The surface this antibody Fv covers is made of helices and loops from three stretches of its target, a bacterial restriction endonuclease: the N-terminal segment, a short run a little further along, and a helix near the C-terminus.

Target sequence: MVSLNPYEFQDLIAFLLDGMGYHISEVAQKGPDGGVDIIAYTDPLGAQQPRILVQVKHKPETSIPPAEIQQLAGAMKRPSDVGIFATSGNFSSNAKKEARNSGQHIELIDFGRLIDLWQEHYQDLSDEQKNILPLHPIYFLGSNE

Starting design: VH: EVQLVESGGGLIQPGGSLRLSCAASGFTVSSYYMSWVRQAPGKGLEWVSVITLTGLTFYADSVKGRFTISRDNSKNTLYLQMSSLRAEDTAVYYCARDPSRDSGYWGQGTMVTVSS VL: DIQMTQSPFTLSASVGDRVTITCRASQSVGSFLNWYQQKPGKAPKLLIYAASKLESGVPSRFSGSESGTDFTLTISSLQPEDFATYYCQQTYTLQYTFGQGTKVEIK

In silico complex, binder last:
Amino acid sequence: MVSLNPYEFQDLIAFLLDGMGYHISEVAQKGPDGGVDIIAYTDPLGAQQPRILVQVKHKPETSIPPAEIQQLAGAMKRPSDVGIFATSGNFSSNAKKEARNSGQHIELIDFGRLIDLWQEHYQDLSDEQKNILPLHPIYFLGSNE
Amino acid sequence: EVQLVESGGGLIQPGGSLRLSCAASGFTVSSYYMSWVRQAPGKGLEWVSVITLTGLTFYADSVKGRFTISRDNSKNTLYLQMSSLRAEDTAVYYCARDPSRDSGYWGQGTMVTVSS
Amino acid sequence: DIQMTQSPFTLSASVGDRVTITCRASQSVGSFLNWYQQKPGKAPKLLIYAASKLESGVPSRFSGSESGTDFTLTISSLQPEDFATYYCQQTYTLQYTFGQGTKVEIK
Repeated sequence: MVSLNPYEFQDLIAFLLDGMGYHISEVAQKGPDGGVDIIAYTDPLGAQQPRILVQVKHKPETSIPPAEIQQLAGAMKRPSDVGIFATSGNFSSNAKKEARNSGQHIELIDFGRLIDLWQEHYQDLSDEQKNILPLHPIYFLGSNE
Repeated sequence: EVQLVESGGGLIQPGGSLRLSCAASGFTVSSYYMSWVRQAPGKGLEWVSVITLTGLTFYADSVKGRFTISRDNSKNTLYLQMSSLRAEDTAVYYCARDPSRDSGYWGQGTMVTVSS
Repeated sequence: DIQMTQSPFTLSASVGDRVTITCRASQSVGSFLNWYQQKPGKAPKLLIYAASKLESGVPSRFSGSESGTDFTLTISSLQPEDFATYYCQQTYTLQYTFGQGTKVEIK
């Protein structure tokens, strides 16, 4: 995890979303002002709502402040837009309040939740996608007790 | 037994075009960031281009607009399409796997000479 | 664009010497820093990745360290086969910038 640069971390999030069944429409080449890192939809054509706007921050030892949540909310121009903010760190309590009190649907994925989702959906990833963060199973001896 | 084999180098006139290939074996090219790196005779290493897992492409300023990196997953092959070649593009061109995480895998290089 | 400034450009040392090569990044690159060895006519060989992690099969006399934007490759006891040119490379951004190289000459 710490061995991923910011662009590799963004790819990890895109692969997670793909493994969860979302369809990635766009991954940003450059992080434009007011823009988001990933655009996804629930259908392959992007013909159905919601449009999903994803912001990604690779800051393993940093709490995301509320201003970052406000920036994502500002990019969500359509009433049906859903926001996802993913970080390799955590969210400050004020950032969590900002997301909760927003009139818009914004989901927060901190490092712990990210790892849980990656583990849960790992088998839905292609072998190529798994390589960015390989999981090694821990085997336990079974018993007939 | 990861192997990377570059080909397609040669002598070309200024303004010409050339496509380099990097055939990979022992791994799938789409599973790794793949790069082209070049080295002019007697000079140091210069990164040229990278393609990411999601297919984003990045280029050194010296080649931006003239070179295009791509891959063909069905052939497990990385490409560098070079156009508007200049004398300063003369170099050995290497392909390399995933420079940011543990890249110990480089090809042997292919020589490109741009000379009138 | 991140510049990697490597020093010295050339050094001469005797077998058994401790050799230190430095590389300074123009801005923070975290631990995203590789060290390579290149012998004449050969492709570069990875020695150190993530600033300090030794690549498999590389002798333990090689080590890497970091302090802020300064990175160091150390060869604790120089051997005849260590005659080569050494490069640092940042891998924090996708431009993967190299230092200018350090040629190590064995006396």

Residues are numbered sequentially along each chain, and those of the binder are marked heavy or light. Every binding outcome here comes from evaluating the interface of a predicted structure, so both structures and outcomes are computed rather than measured.

What does heavy L53Y, in CDR-H2, do to the starting design? The modelled interaction gets much weaker, and the leucine stays. Heavy Leu53 nestles against target Asp11, Phe15 and Ile132, whereas the mutant cannot be placed reliably on the target. The tyrosine ring is probably too bulky for this spot between helices.

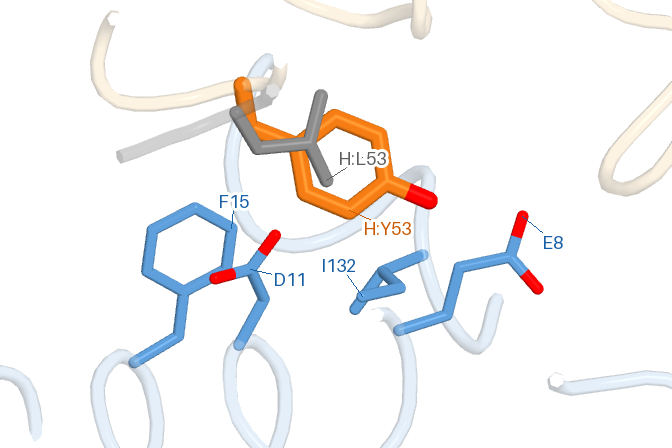
Heavy L53Y is overlaid on the earlier pose near target Glu8, Asp11, Phe15 and Ile132, with the old side chain gray, the new one orange and target residues blue. Throughout, dashed lines are the polar contacts of just the one model drawn; the discussion ignores those that don't recur across predictions.

What follows when heavy F58Y adds a hydroxyl in the same loop? The modelled interaction strengthens, making this the best design so far. Both rings lie against target Tyr7 and Gln29, so the contacts do not explain the gain. A more polar ring edge may suit these neighbours while preserving the packing.

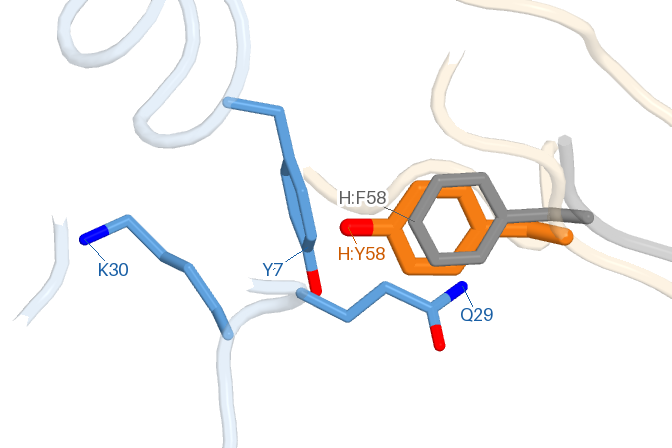
Heavy F58Y is shown with target Tyr7, Gln29 and Lys30.

How does the design respond to heavy D98Q, which removes a negative charge from CDR-H3? Its modelled interaction becomes far weaker. Heavy Asp98 sits near the like-charged target Glu8, an apparent repulsion, yet with glutamine no dependable binding pose emerges. The aspartate, which is kept, may help shape its own loop.

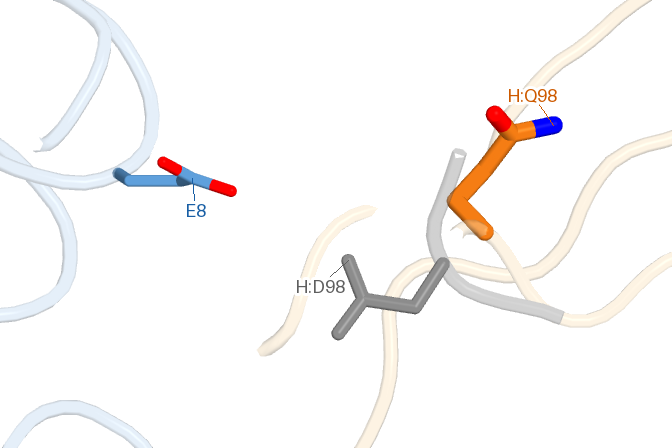
Heavy D98Q is shown with target Glu8.

What about heavy Y32D, trading a ring for a short acid in CDR-H1? It weakens the modelled interaction and is dropped. Heavy Tyr32 only grazes target Asn131, and the aspartate makes no lasting contact. Next door, the backbone of heavy Ser31 loses its hydrogen bond to that asparagine, suggesting that the ring helps position the loop.

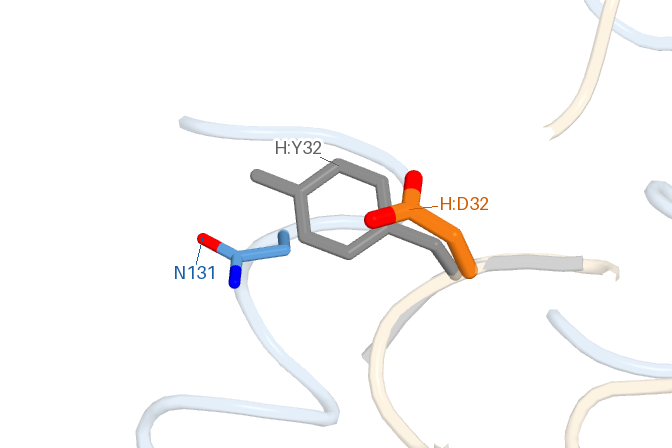
Heavy Y32D appears beside target Asn131.

Where does light T91A, in CDR-L3, leave the modelled interaction? It is essentially unchanged, and the mutation is not carried forward. Either residue hydrogen-bonds to target Asn5 through its backbone, which probably explains the tolerance. Packing appears between heavy Thr28 and target Glu128, and between heavy Leu53 and target Asp11, without a net benefit.

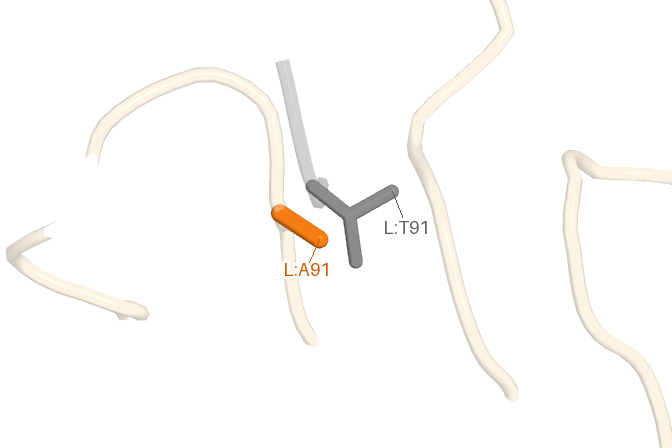
Light T91A is shown in close-up.

What comes of adding a hydroxyl in CDR-L1 with light F32Y? A much weaker modelled interaction results, so the phenylalanine remains. Light Phe32 rests on target Ser3, Leu4 and Asn5, but the mutant's placement is uncertain. This ring, unlike the one at heavy position 58, may have no room or partner for a hydroxyl.

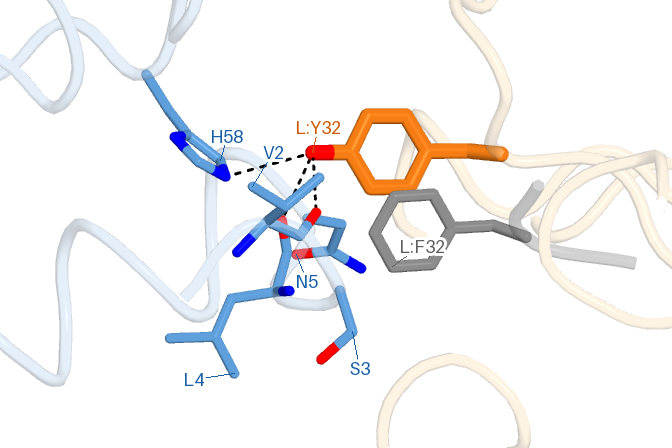
Light F32Y is shown with target Val2, Ser3, Leu4, Asn5 and His58.

How does an amide in CDR-H2, from heavy L56N, fare? The modelled interaction gets stronger, and the mutation joins heavy F58Y. The leucine packed against target Val27 and Gln29, while the asparagine keeps the Gln29 contact and hydrogen-bonds to the Val27 backbone. Pairing with that backbone plausibly outweighs the packing given up, including that of heavy Arg101 on target Ile132.

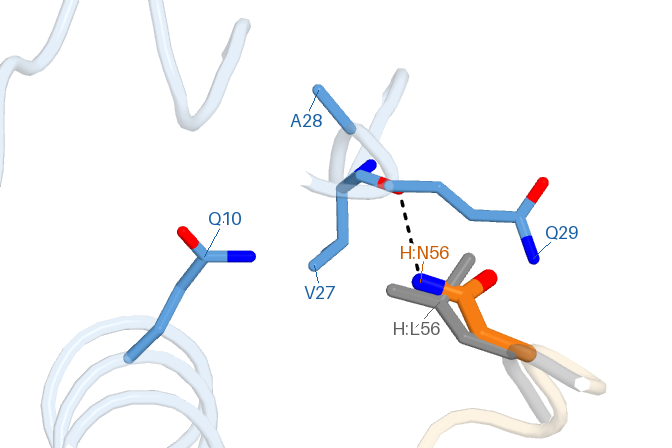
Heavy L56N appears with target Gln10, Val27, Ala28 and Gln29.

What is the effect of heavy Y33L in CDR-H1? It greatly weakens the modelled interaction and is discarded. Heavy Tyr33 packs against target Tyr7, Glu8 and Asp11, and hydrogen-bonds to Asp11 and to the backbone of Tyr7 and Glu8. Leucine has neither the reach nor the hydroxyl, a likely reason why no clear pose is found.

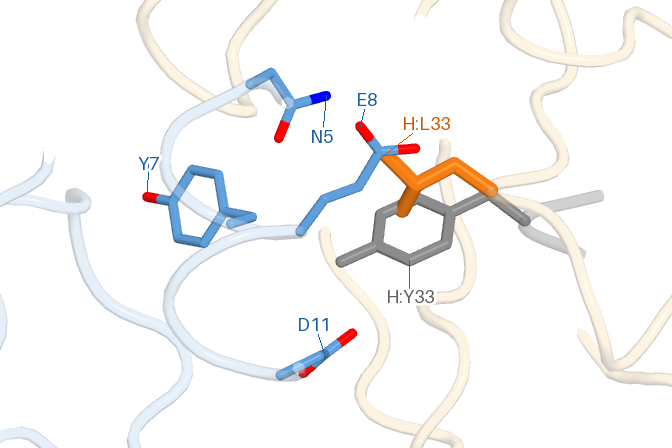
Heavy Y33L is shown with target Asn5, Tyr7, Glu8 and Asp11.

What happens with heavy R101G in CDR-H3? The modelled interaction is far weaker, and the arginine is retained. In the best design so far, heavy Arg101 hydrogen-bonds to the backbone of target Asn131. The mutant has no well-defined position on the target, perhaps because glycine gives up that bond and a positive charge while loosening the loop.

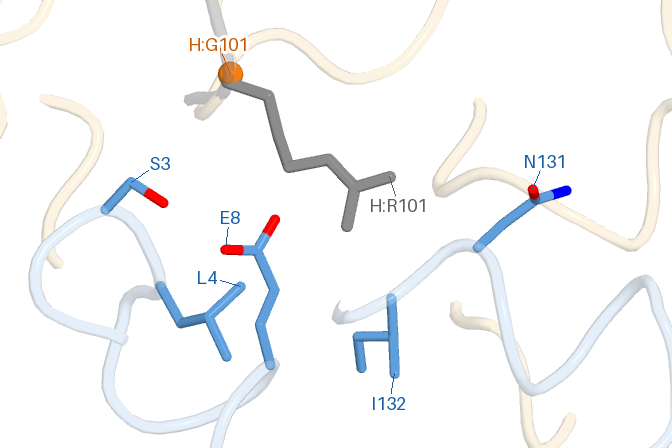
Heavy R101G appears with target Ser3, Leu4, Glu8, Asn131 and Ile132.

How does exchanging one ring for another in CDR-L3, light Y96H, turn out? The modelled interaction weakens sharply, so the tyrosine stays. Neither residue touches the target consistently, and the mutant even gains packing of heavy Ser31 on target Asn131 and heavy Arg101 on target Glu8. The contacts leave this result unexplained, though the tyrosine may brace the loops where the heavy and light chains meet.

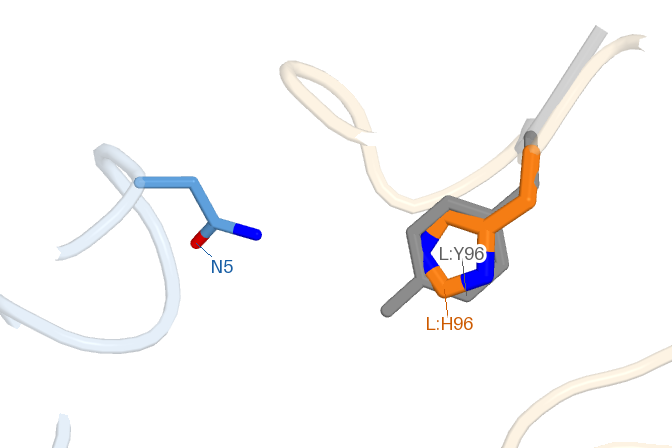
Light Y96H is shown with target Asn5.

What does heavy T54E bring to CDR-H2? It makes the modelled interaction much weaker and is set aside. Heavy Thr54 hydrogen-bonds to target Asp11 and packs against both Asp11 and Phe15. The mutant yields no trustworthy pose, probably because glutamate crowds the site and puts a negative charge beside the target's aspartate.

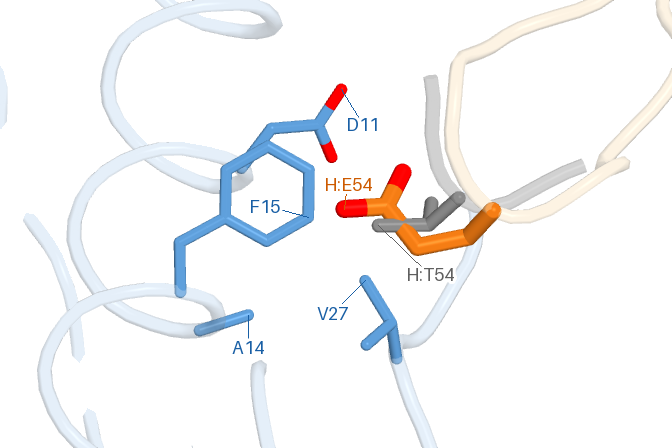
Heavy T54E is overlaid on the earlier pose near target Asp11, Ala14, Phe15 and Val27.

What if light Y92K places a positive charge in CDR-L3? The modelled interaction becomes far weaker, and the mutation is not kept. Light Tyr92 lies against target Pro6, while the lysine mutant cannot be positioned with confidence. Aromatic faces pack well on proline rings, and a flexible lysine is probably a poor substitute.

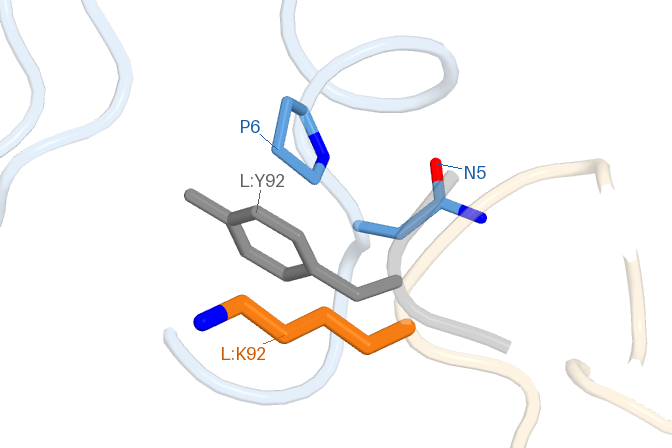
Light Y92K appears with target Asn5 and Pro6.

And what of the opposite charge, light Y92E? This too leaves the modelled interaction much weaker, so the tyrosine remains. Its packing on target Pro6 again gives way to an uncertain pose. Since both charges fare badly, loss of the ring is a likelier cause than the sign of the charge.

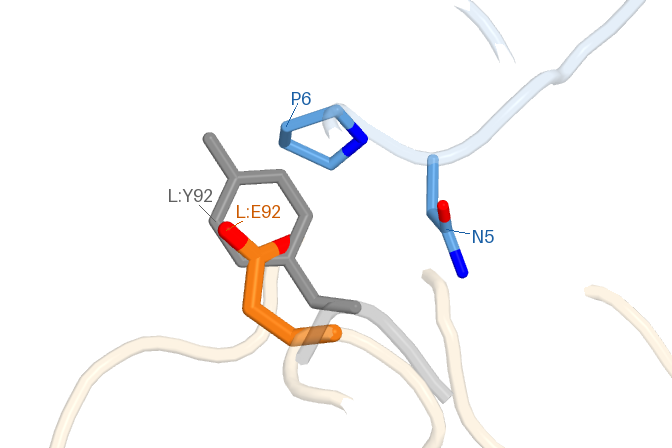
Light Y92E appears with target Asn5 and Pro6.

How does an acid do one position along, as light T93D? The modelled interaction grows stronger, and this mutant becomes the best design so far. The threonine merely brushed target Tyr7, but the aspartate hydrogen-bonds to it, as befits a carboxylate near a tyrosine hydroxyl. That bond may account for the gain, although light Tyr96 also acquires a hydrogen bond to target Asn5, and heavy Ser30 loses its bond to target Glu128.

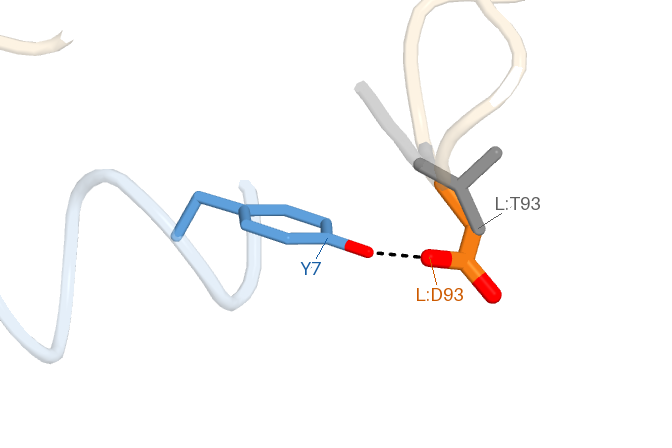
Light T93D is shown with target Tyr7.

What results from heavy Y33K, a long, charged side chain in CDR-H1? The modelled interaction is greatly weakened, and the tyrosine is kept. Its network with target Tyr7, Glu8 and Asp11 is replaced by no reliable pose, although lysine could in principle pair with those acids. Taken with the leucine mutant, this suggests that neither charge nor hydrophobic bulk replaces a rigid ring tipped with a hydroxyl.

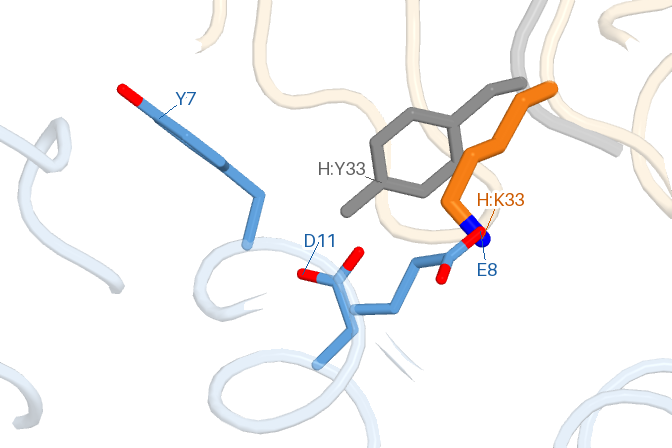
Heavy Y33K is overlaid on the earlier pose near target Tyr7, Glu8 and Asp11.

What does shortening a CDR-L3 side chain with light L94V do? It strengthens the modelled interaction and is carried forward. Valine packs against target Tyr7 as leucine did, while light Tyr96 loses its hydrogen bond to target Asn5. The contacts offer no clear reason for the improvement, but the compact side chain may fit the target's ring more comfortably.

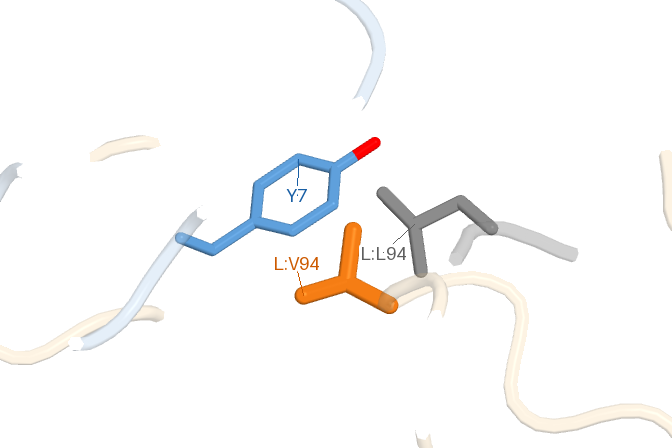
Light L94V is shown with target Tyr7.

The best design overall combines heavy L56N and F58Y with light T93D and L94V. Its modelled interaction is far stronger than that of the starting design, and its interface is predicted with confidence.

Final design: VH: EVQLVESGGGLIQPGGSLRLSCAASGFTVSSYYMSWVRQAPGKGLEWVSVITLTGNTYYADSVKGRFTISRDNSKNTLYLQMSSLRAEDTAVYYCARDPSRDSGYWGQGTMVTVSS VL: DIQMTQSPFTLSASVGDRVTITCRASQSVGSFLNWYQQKPGKAPKLLIYAASKLESGVPSRFSGSESGTDFTLTISSLQPEDFATYYCQQTYDVQYTFGQGTKVEIK

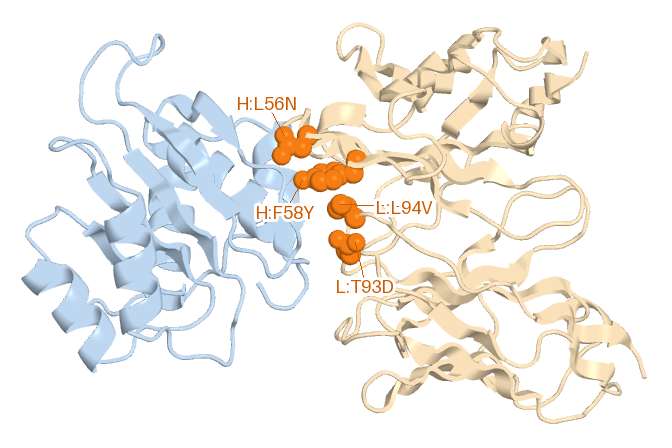
The whole final complex is shown with the target pale blue, the binder pale orange and the side chains that differ from the start as orange spheres.

The predictions favor a binder that surrounds target Tyr7, Glu8 and Asp11, with tyrosine at heavy 33 at the centre. Beside target Asp11 and Phe15, they prefer an aliphatic leucine at heavy 53 and a small, neutral hydrogen-bonding threonine at heavy 54. The target's N-terminal segment is best met by aromatic rings, phenylalanine at light 32 and tyrosine at light 92. Around target Tyr7, the preferred set is tyrosine at heavy 58, a hydrogen-bond acceptor such as aspartate at light 93 and a compact valine at light 94, while an amide at heavy 56 suits the backbone of target Val27.

The predictions argue against a large ring at heavy 53, an acid at heavy 54, a hydroxyl on light Phe32, and giving up the rings of heavy Tyr33 or light Tyr92. They also favor keeping heavy Arg101, which reaches the backbone of the target's C-terminal helix, along with heavy Tyr32, heavy Asp98 and light Tyr96, which appear to matter more than their direct contacts suggest.